Q: What is the starting design, and how does it sit on its target?

A: It is a nanobody against a phage protein from Eubacteriales.

Target: MNEFAKMIYEQWSKDNDDRNVYFQKGKELHEELQEILSYKLSEKVYMEFCESCLEVEENAFIDGFAYACKCISNGKIEFGGADHE

Starting nanobody: QVQLVESGGGLVQAGDSLRVSCAGSGFTFSDTILGWFRQAPGKEREFVASIFRYDVKLYADSVRGRFTISRDNAESMMYLQMNSLKPEDTAVYYCAALVSSSDSRGNRYSEFYWGQGTQVTVSS

The predicted pose of the binder on its target:
């Protein structure tokens, strides 16, 4: 399940490689921090923020996909062994 | 040991296209946040574009729709394709990498590395 969900996430990510809307709040914070921090530190913080958001996105996508599959399975037909962790 | 070397800069006319390249060594390219920055004469260095895991991309508003960042992890190369160039794009373009390391105590940290830059000049 996780391998399949990851393959789907990777294809979806390639199809949606420009996600500026997801980073809008981070961009606003970055602009504020540029007035306070050195340029180098401000850019480092922003890049790490973006990367962390993508890590969360991947995990949430995989978990959400697996949960949806489990809900479909439990709704009408139960498949023994299909609910491995 | 981390090295970044830019190339491909030059003099072009407004409206032209140009591609600059960055060769990286001393780190795992596919696992690294990469980007392009630029510095115009008398101005501070500014963000242009970055590329993240799964090739997710981020662009400065001033270049969005005109510039394209990409990379070839097998060759450890990053590129910036610049289309519809304007005189305002004149700058030294720097390749950048945010490389993760561990110190001697085992603490993880990230450090920005910059290349030497390549000059792009757009005449009107």
């Amino acid at each position: 399940m996780n391998e399949f969900a990851k393959m789907i996430y990777e294809q979806w990510s390639k199809d949606n490689d420009d996600r500026n809307v997801y980073f809008q709040k981070g961009k606003e914070l970055h602009e504020e921090l540029q007035e306070i921090l050195s340029y180098k530190l401000s850019e480092k913080v922003y890049m790490e923020f973006c990367e962390s958001c993508l890590e969360v996105e991947e995990n949430a996508f995989i978990d959400g996909f697996a949960y949806a599959c489990k809900c479909i399975s439990n709704g009408k037909i139960e498949f023994g062994g299909a609910d491995h962790e | 040991q981390v090295q970044l070397v830019e190339s491909g800069g030059g003099l072009v006319q407004a409206g032209d296209s140009l591609r600059v390249s960055c060769a990286g060594s001393g780190f795992t390219f596919s696992d690294t946040i990469l980007g392009w920055f630029r510095q115009a004469p008398g101005k501070e260095r500014e963000f242009v574009a970055s590329i993240f895991r799964y090739d997710v991309k981020l662009y400065a508003d001033s270049v969005r729709g005109r510039f394209t960042i990409s990379r070839d992890n097998a060759e450890s190369m990053m590129y910036l394709q610049m289309n519809s160039l304007k005189p305002e794009d004149t700058a030294v373009y720097y390749c950048a990498a945010l490389v993760s390391s561990s110190d001697s105590r085992g603490n993880r940290y990230s450090e920005f590395y910059w290349g030497q830059g390549t000059q792009v000049t757009v005449s009107s």

Numbering runs sequentially along each chain, with no antibody scheme. The site is mostly helical. The binder's CDR2 lies against the target's Met47, Glu51 and Leu54 and reaches the loop from Asp17 to Arg19. CDR3 and framework residues cover the target's Tyr39 to Glu48. All structures and outcomes here are computed, not measured.

Q: The binder's Leu98, in CDR3, rests against the target's Lys44 and Glu48. After L98F, is binding more or less avid?

A: Apparently neither; predicted binding is unchanged, so Leu98 stays. The ring adds target Met47, but binder Ser50 loses that residue, which may cancel any gain.

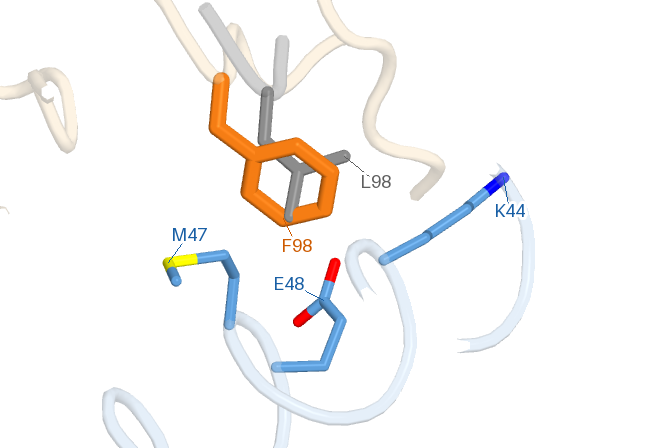
L98F beside target Lys44, Met47 and Glu48, with the old side chain gray, the new one orange and target residues blue. Only one of the repeated predictions is pictured each time, with dashes for its possible hydrogen bonds; some don't hold up in repeat predictions, and the text doesn't count them.

Q: Phe112, also in CDR3, lies against target Lys40, Glu43 and Lys44. Is the F112D variant stronger or weaker than the baseline?

A: Much weaker, by prediction, with no reliable placement on the target. Aspartate might seem to suit the lysines, but their hydrocarbon stems probably favor a broad ring.

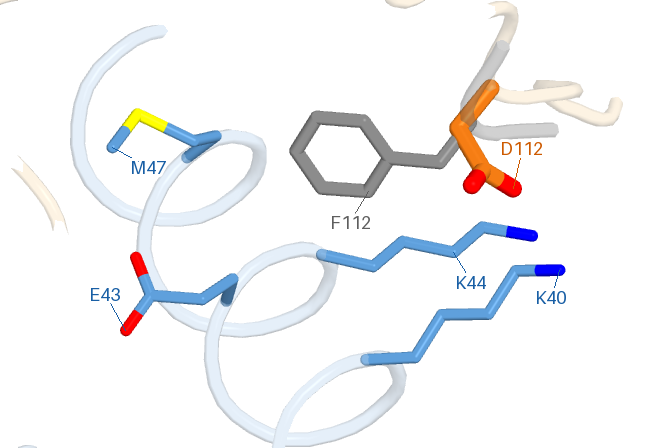
F112D with target Lys40, Glu43, Lys44 and Met47.

Q: Tyr59 in CDR2 only grazes target Asn20. How is binding affected by Y59F?

A: It isn't, really, in the prediction. Phenylalanine makes no lasting target contact, so the hydroxyl seems to matter little. The baseline stands.

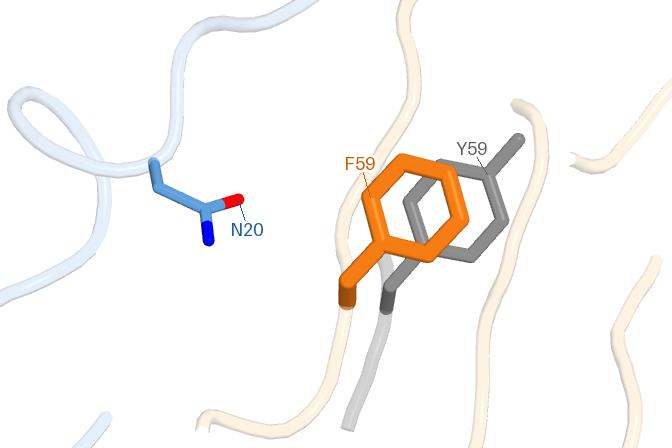
Y59F with target Asn20.

Q: Leu58 in CDR2 touches target Asn20 and Tyr46, while Ser110 in CDR3 hydrogen-bonds to target Lys44 and Glu48. Would L58V+S110F hold more firmly?

A: No, the expected hold is about the same, and neither swap is kept. Valine meets target Phe23 instead, and phenylalanine leans on Glu48 without the hydrogen bonds. Those bonds may be dispensable, or the swaps may offset each other.

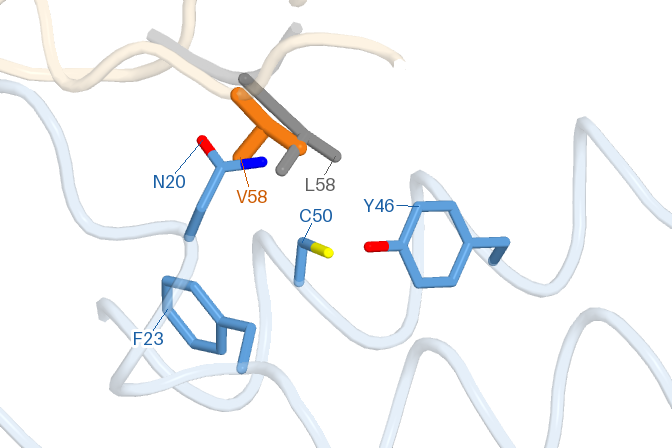
L58V with target Asn20, Phe23, Tyr46 and Cys50.

Q: In which direction does F112R push binding, replacing the ring against target Lys40, Glu43 and Lys44?

A: Downward, the model says, and the complex has no dependable arrangement. Arginine could pair with Glu43, but it gives up the aromatic ring and brings positive charge near the lysines.

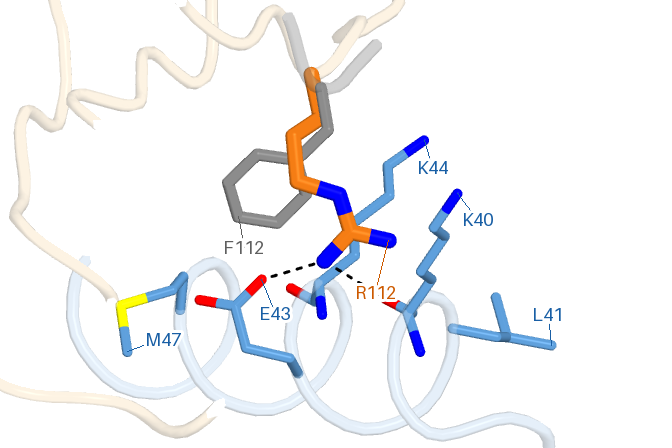
F112R with target Lys40, Leu41, Glu43, Lys44 and Met47.

Q: Does F112Y, on that same target patch, reduce affinity?

A: No, predicted affinity stays as it is. Tyrosine keeps the contacts with target Lys40, Glu43 and Lys44, supporting the idea that the ring is what counts. Phe112 remains.

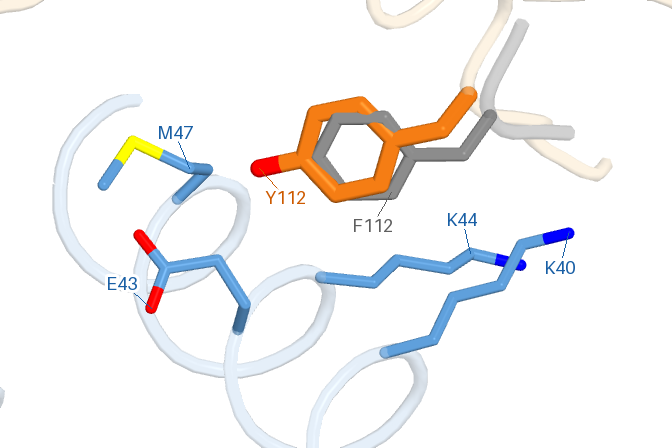
F112Y with target Lys40, Glu43, Lys44 and Met47.

Q: Phe52 in CDR2 nestles against target Met47, Cys50, Glu51 and Leu54, and Ser110 bonds to target Lys44 and Glu48. After F52S+S110D, is binding more or less avid?

A: Far less avid, the prediction suggests, with no credible docking. Serine would leave a largely hydrophobic patch uncovered, and aspartate could repel Glu48. Either may be responsible.

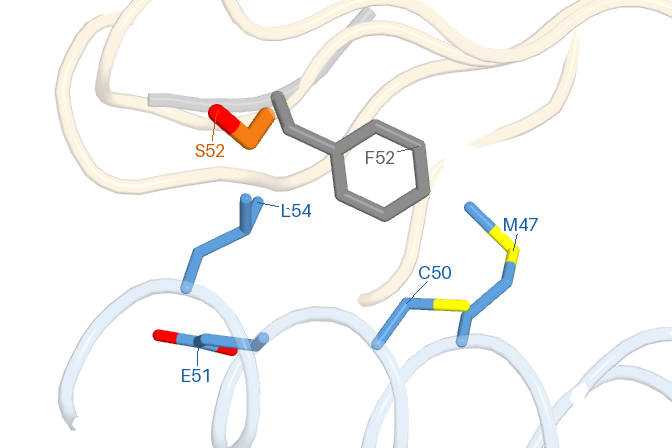
F52S with target Met47, Cys50, Glu51 and Leu54.

Q: Is F112K, in place of the ring on target Lys40, Glu43 and Lys44, a stronger or weaker binder?

A: A much weaker one, as computed, again without a trustworthy pose. Both charges fare poorly here, which points to the lost aromatic packing.

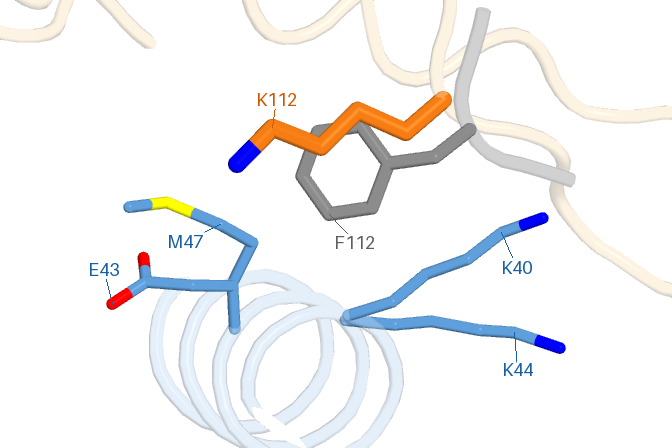
F112K with target Lys40, Glu43, Lys44 and Met47.

Q: Val56 in CDR2 touches target Arg19 and Leu54, and Leu58 touches target Asn20 and Tyr46. How is binding affected by V56E+L58P?

A: Very negatively, in the model, which cannot place the binder with confidence. Glutamate may be too large and polar beside Leu54, and proline may distort the backbone. Their effects can't be separated.

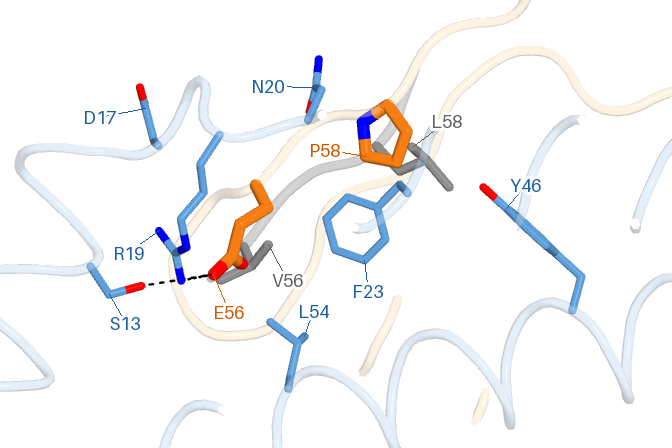
V56E+L58P with target Ser13, Asp17, Arg19, Asn20, Phe23, Tyr46 and Leu54.

Q: With V56A alone at that spot between target Arg19 and Leu54, would the binder hold more firmly?

A: Yes, far more firmly, by prediction, and this becomes the baseline. Alanine keeps both contacts. Binder Tyr54 gains hydrogen bonds to target Lys6 and Ser13, the latter involving backbone, and binder Lys57 now presses against target Asp17. A smaller side chain probably lets CDR2 settle closer.

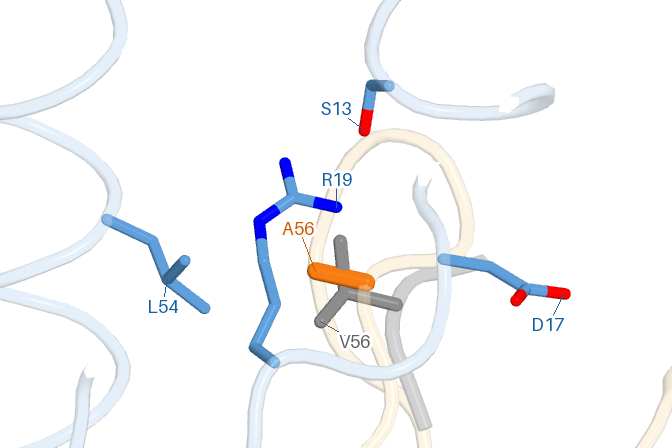
V56A with target Ser13, Asp17, Arg19 and Leu54.

Q: Ile33 in CDR1 sits against target Met47 and Glu51. In which direction does I33P push binding?

A: Upward, as computed, so it joins V56A in the baseline. Proline touches the same residues and a few contacts elsewhere disappear, so contacts don't explain the gain. It may stiffen the loop in a suitable shape.

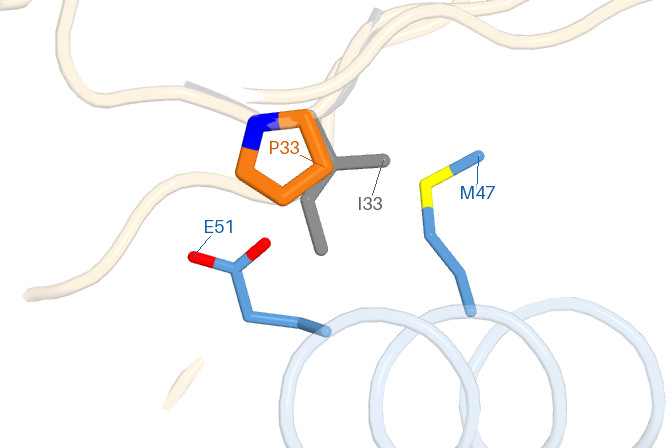
I33P with target Met47 and Glu51.

Q: Binder Leu58 now lies against target Arg19, Phe23 and Cys50. Does L58R reduce affinity?

A: Yes, predicted affinity drops sharply. Arginine touches target Phe23 and Tyr46 but loses Arg19 and Cys50. A positive charge probably fits badly in a partly hydrophobic site bordered by another arginine.

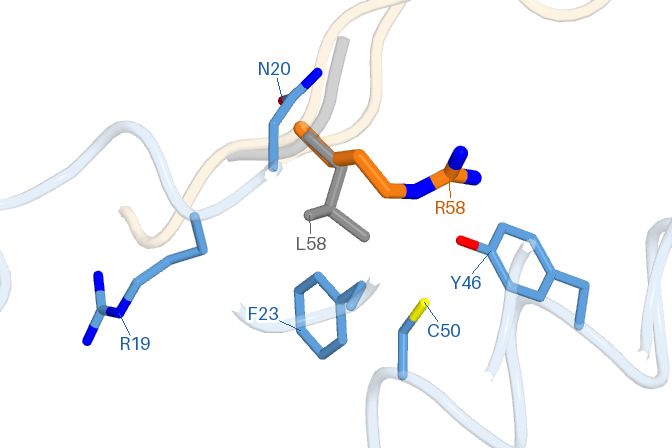
L58R with target Arg19, Asn20, Phe23, Tyr46 and Cys50.

Q: Asp55 in CDR2 brushes target Lys14 and Asp17, and Ala56 touches target Arg19 and Leu54. After D55R+A56H, is binding more or less avid?

A: Far less avid, the model indicates. Arginine hardly reaches Asp17. Histidine hydrogen-bonds to target Tyr9, Ser13, Arg19 and Glu57, yet binder Tyr54 loses its backbone bond to Ser13. Bulk may be prying the loop away, though either swap could contribute.

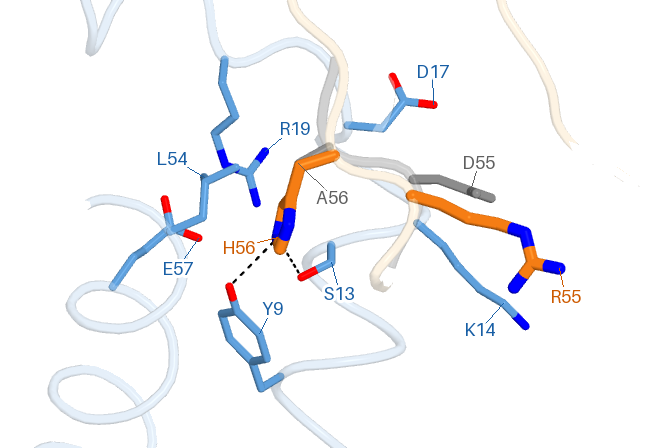
D55R+A56H with target Tyr9, Ser13, Lys14, Asp17, Arg19, Leu54 and Glu57.

Q: Phe52 covers target Met47, Cys50, Glu51 and Leu54. Tyr59 now touches target Asp18 and has a backbone bond to Asn20. Is F52I+Y59N stronger or weaker than the baseline?

A: Much weaker, by prediction. Isoleucine reaches only Cys50 and Leu54, while asparagine adds a hydrogen bond to Asn20 but loses Asp18. Reduced coverage of the helix is a plausible cause, though both swaps remove a ring.

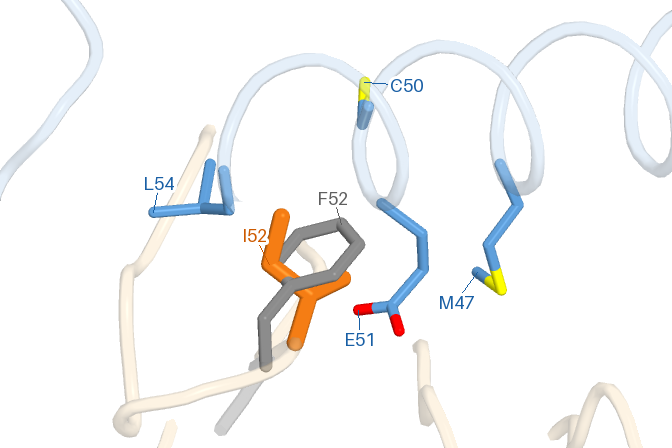
F52I with target Met47, Cys50, Glu51 and Leu54.

Q: How is binding affected by A56R alone, where alanine meets target Arg19 and Leu54?

A: Very negatively, as modelled. Arginine forms a salt bridge with target Glu57 and a hydrogen bond to Ser13, but sits close to the like charge of Arg19. Binder Tyr54 again loses its Ser13 bond, and binder Pro33 and Phe52 lose target Met47. Crowding and repulsion likely outweigh the new bonds.

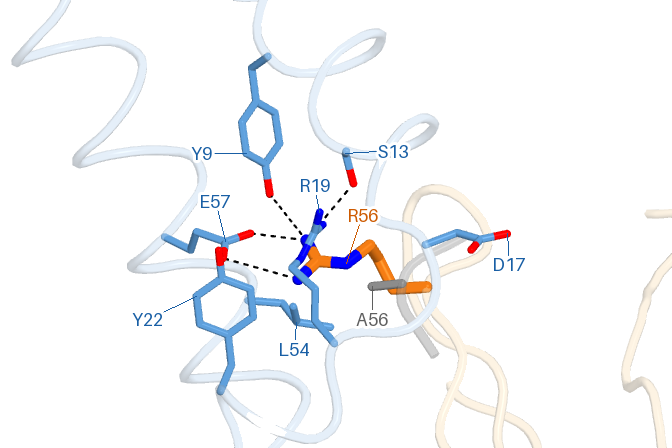
A56R with target Tyr9, Ser13, Asp17, Arg19, Tyr22, Leu54 and Glu57.

Q: Asp55 skims target Lys14 and Asp17, and Ala56 contacts target Arg19 and Leu54. Would D55K+A56I hold more firmly?

A: No, the expected hold is less firm. Lysine scarcely touches Asp17. Isoleucine adds contact with target Ser13, but binder Tyr54's bond to it disappears once more. That fits a size limit at position 56, although the lysine's share is unknown.

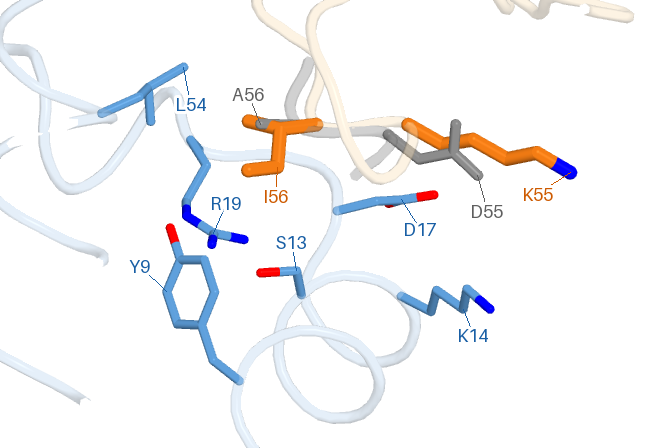
D55K+A56I with target Tyr9, Ser13, Lys14, Asp17, Arg19 and Leu54.

Q: Phe52 rests on target Met47, Cys50, Glu51 and Leu54. Tyr54 in CDR2 lies against target Tyr9 and Glu10, with its backbone bond to Ser13. In which direction does F52Y+Y54H push binding?

A: Upward, the prediction says, and both are kept. Tyrosine preserves the coverage at 52. Histidine retains the old contacts and also touches and hydrogen-bonds to target Glu58, while binder Arg53 gains contact with target Glu51 and Leu54. Keeping rings while adding polar bonds may help, but neither swap can be credited alone.

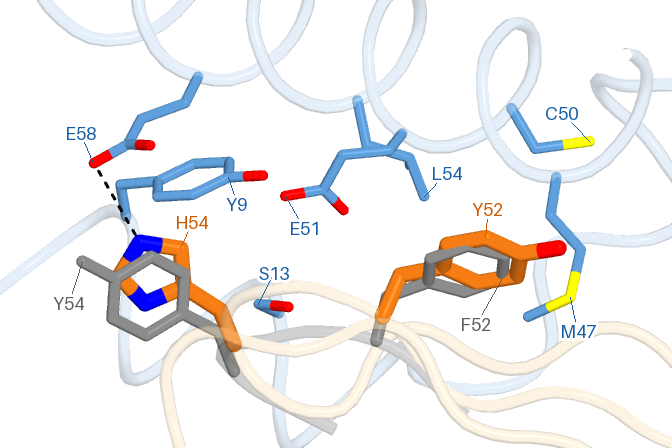
F52Y+Y54H with target Tyr9, Ser13, Met47, Cys50, Glu51, Leu54 and Glu58.

Q: Which design is best overall?

A: The one carrying I33P+F52Y+Y54H+V56A. It is predicted to bind far better than the start, with a confidently modelled interface.

Final nanobody: QVQLVESGGGLVQAGDSLRVSCAGSGFTFSDTPLGWFRQAPGKEREFVASIYRHDAKLYADSVRGRFTISRDNAESMMYLQMNSLKPEDTAVYYCAALVSSSDSRGNRYSEFYWGQGTQVTVSS

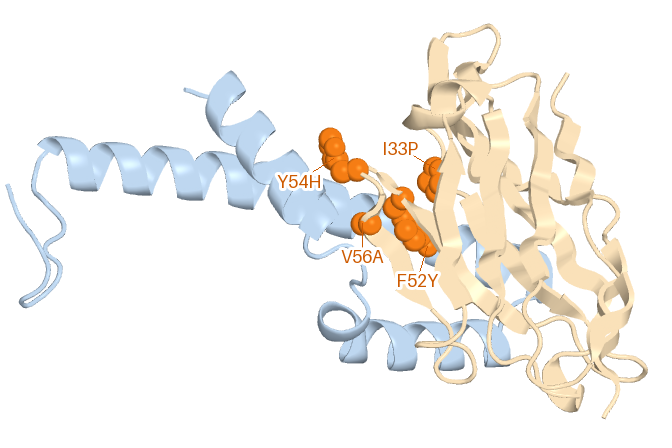
The final complex, with the target pale blue, the binder pale orange and side chains that differ from the start as orange spheres.

Q: What does this target want from a binder?

A: The predictions favor aromatic rings at binder position 52, over target Met47, Cys50 and Leu54, and at 112, along target Lys40, Glu43 and Lys44. They favor small alanine at 56, proline at 33 and a nonpolar residue such as leucine at 58. Histidine at 54 does well alongside Tyr52.

The binder's Arg53, Lys57, Asp61 and Arg64 form modelled salt bridges with the target's Glu51 and Glu58, Asp17, Lys27 and Asp18 respectively, though no variant tests them.

The predictions argue against charge at 112, arginine at 58, bulk at 56 and, less certainly, losing the ring at 52. On this surface, extra hydrogen bonds and salt bridges seem to be worth little if they keep CDR2 from sitting close.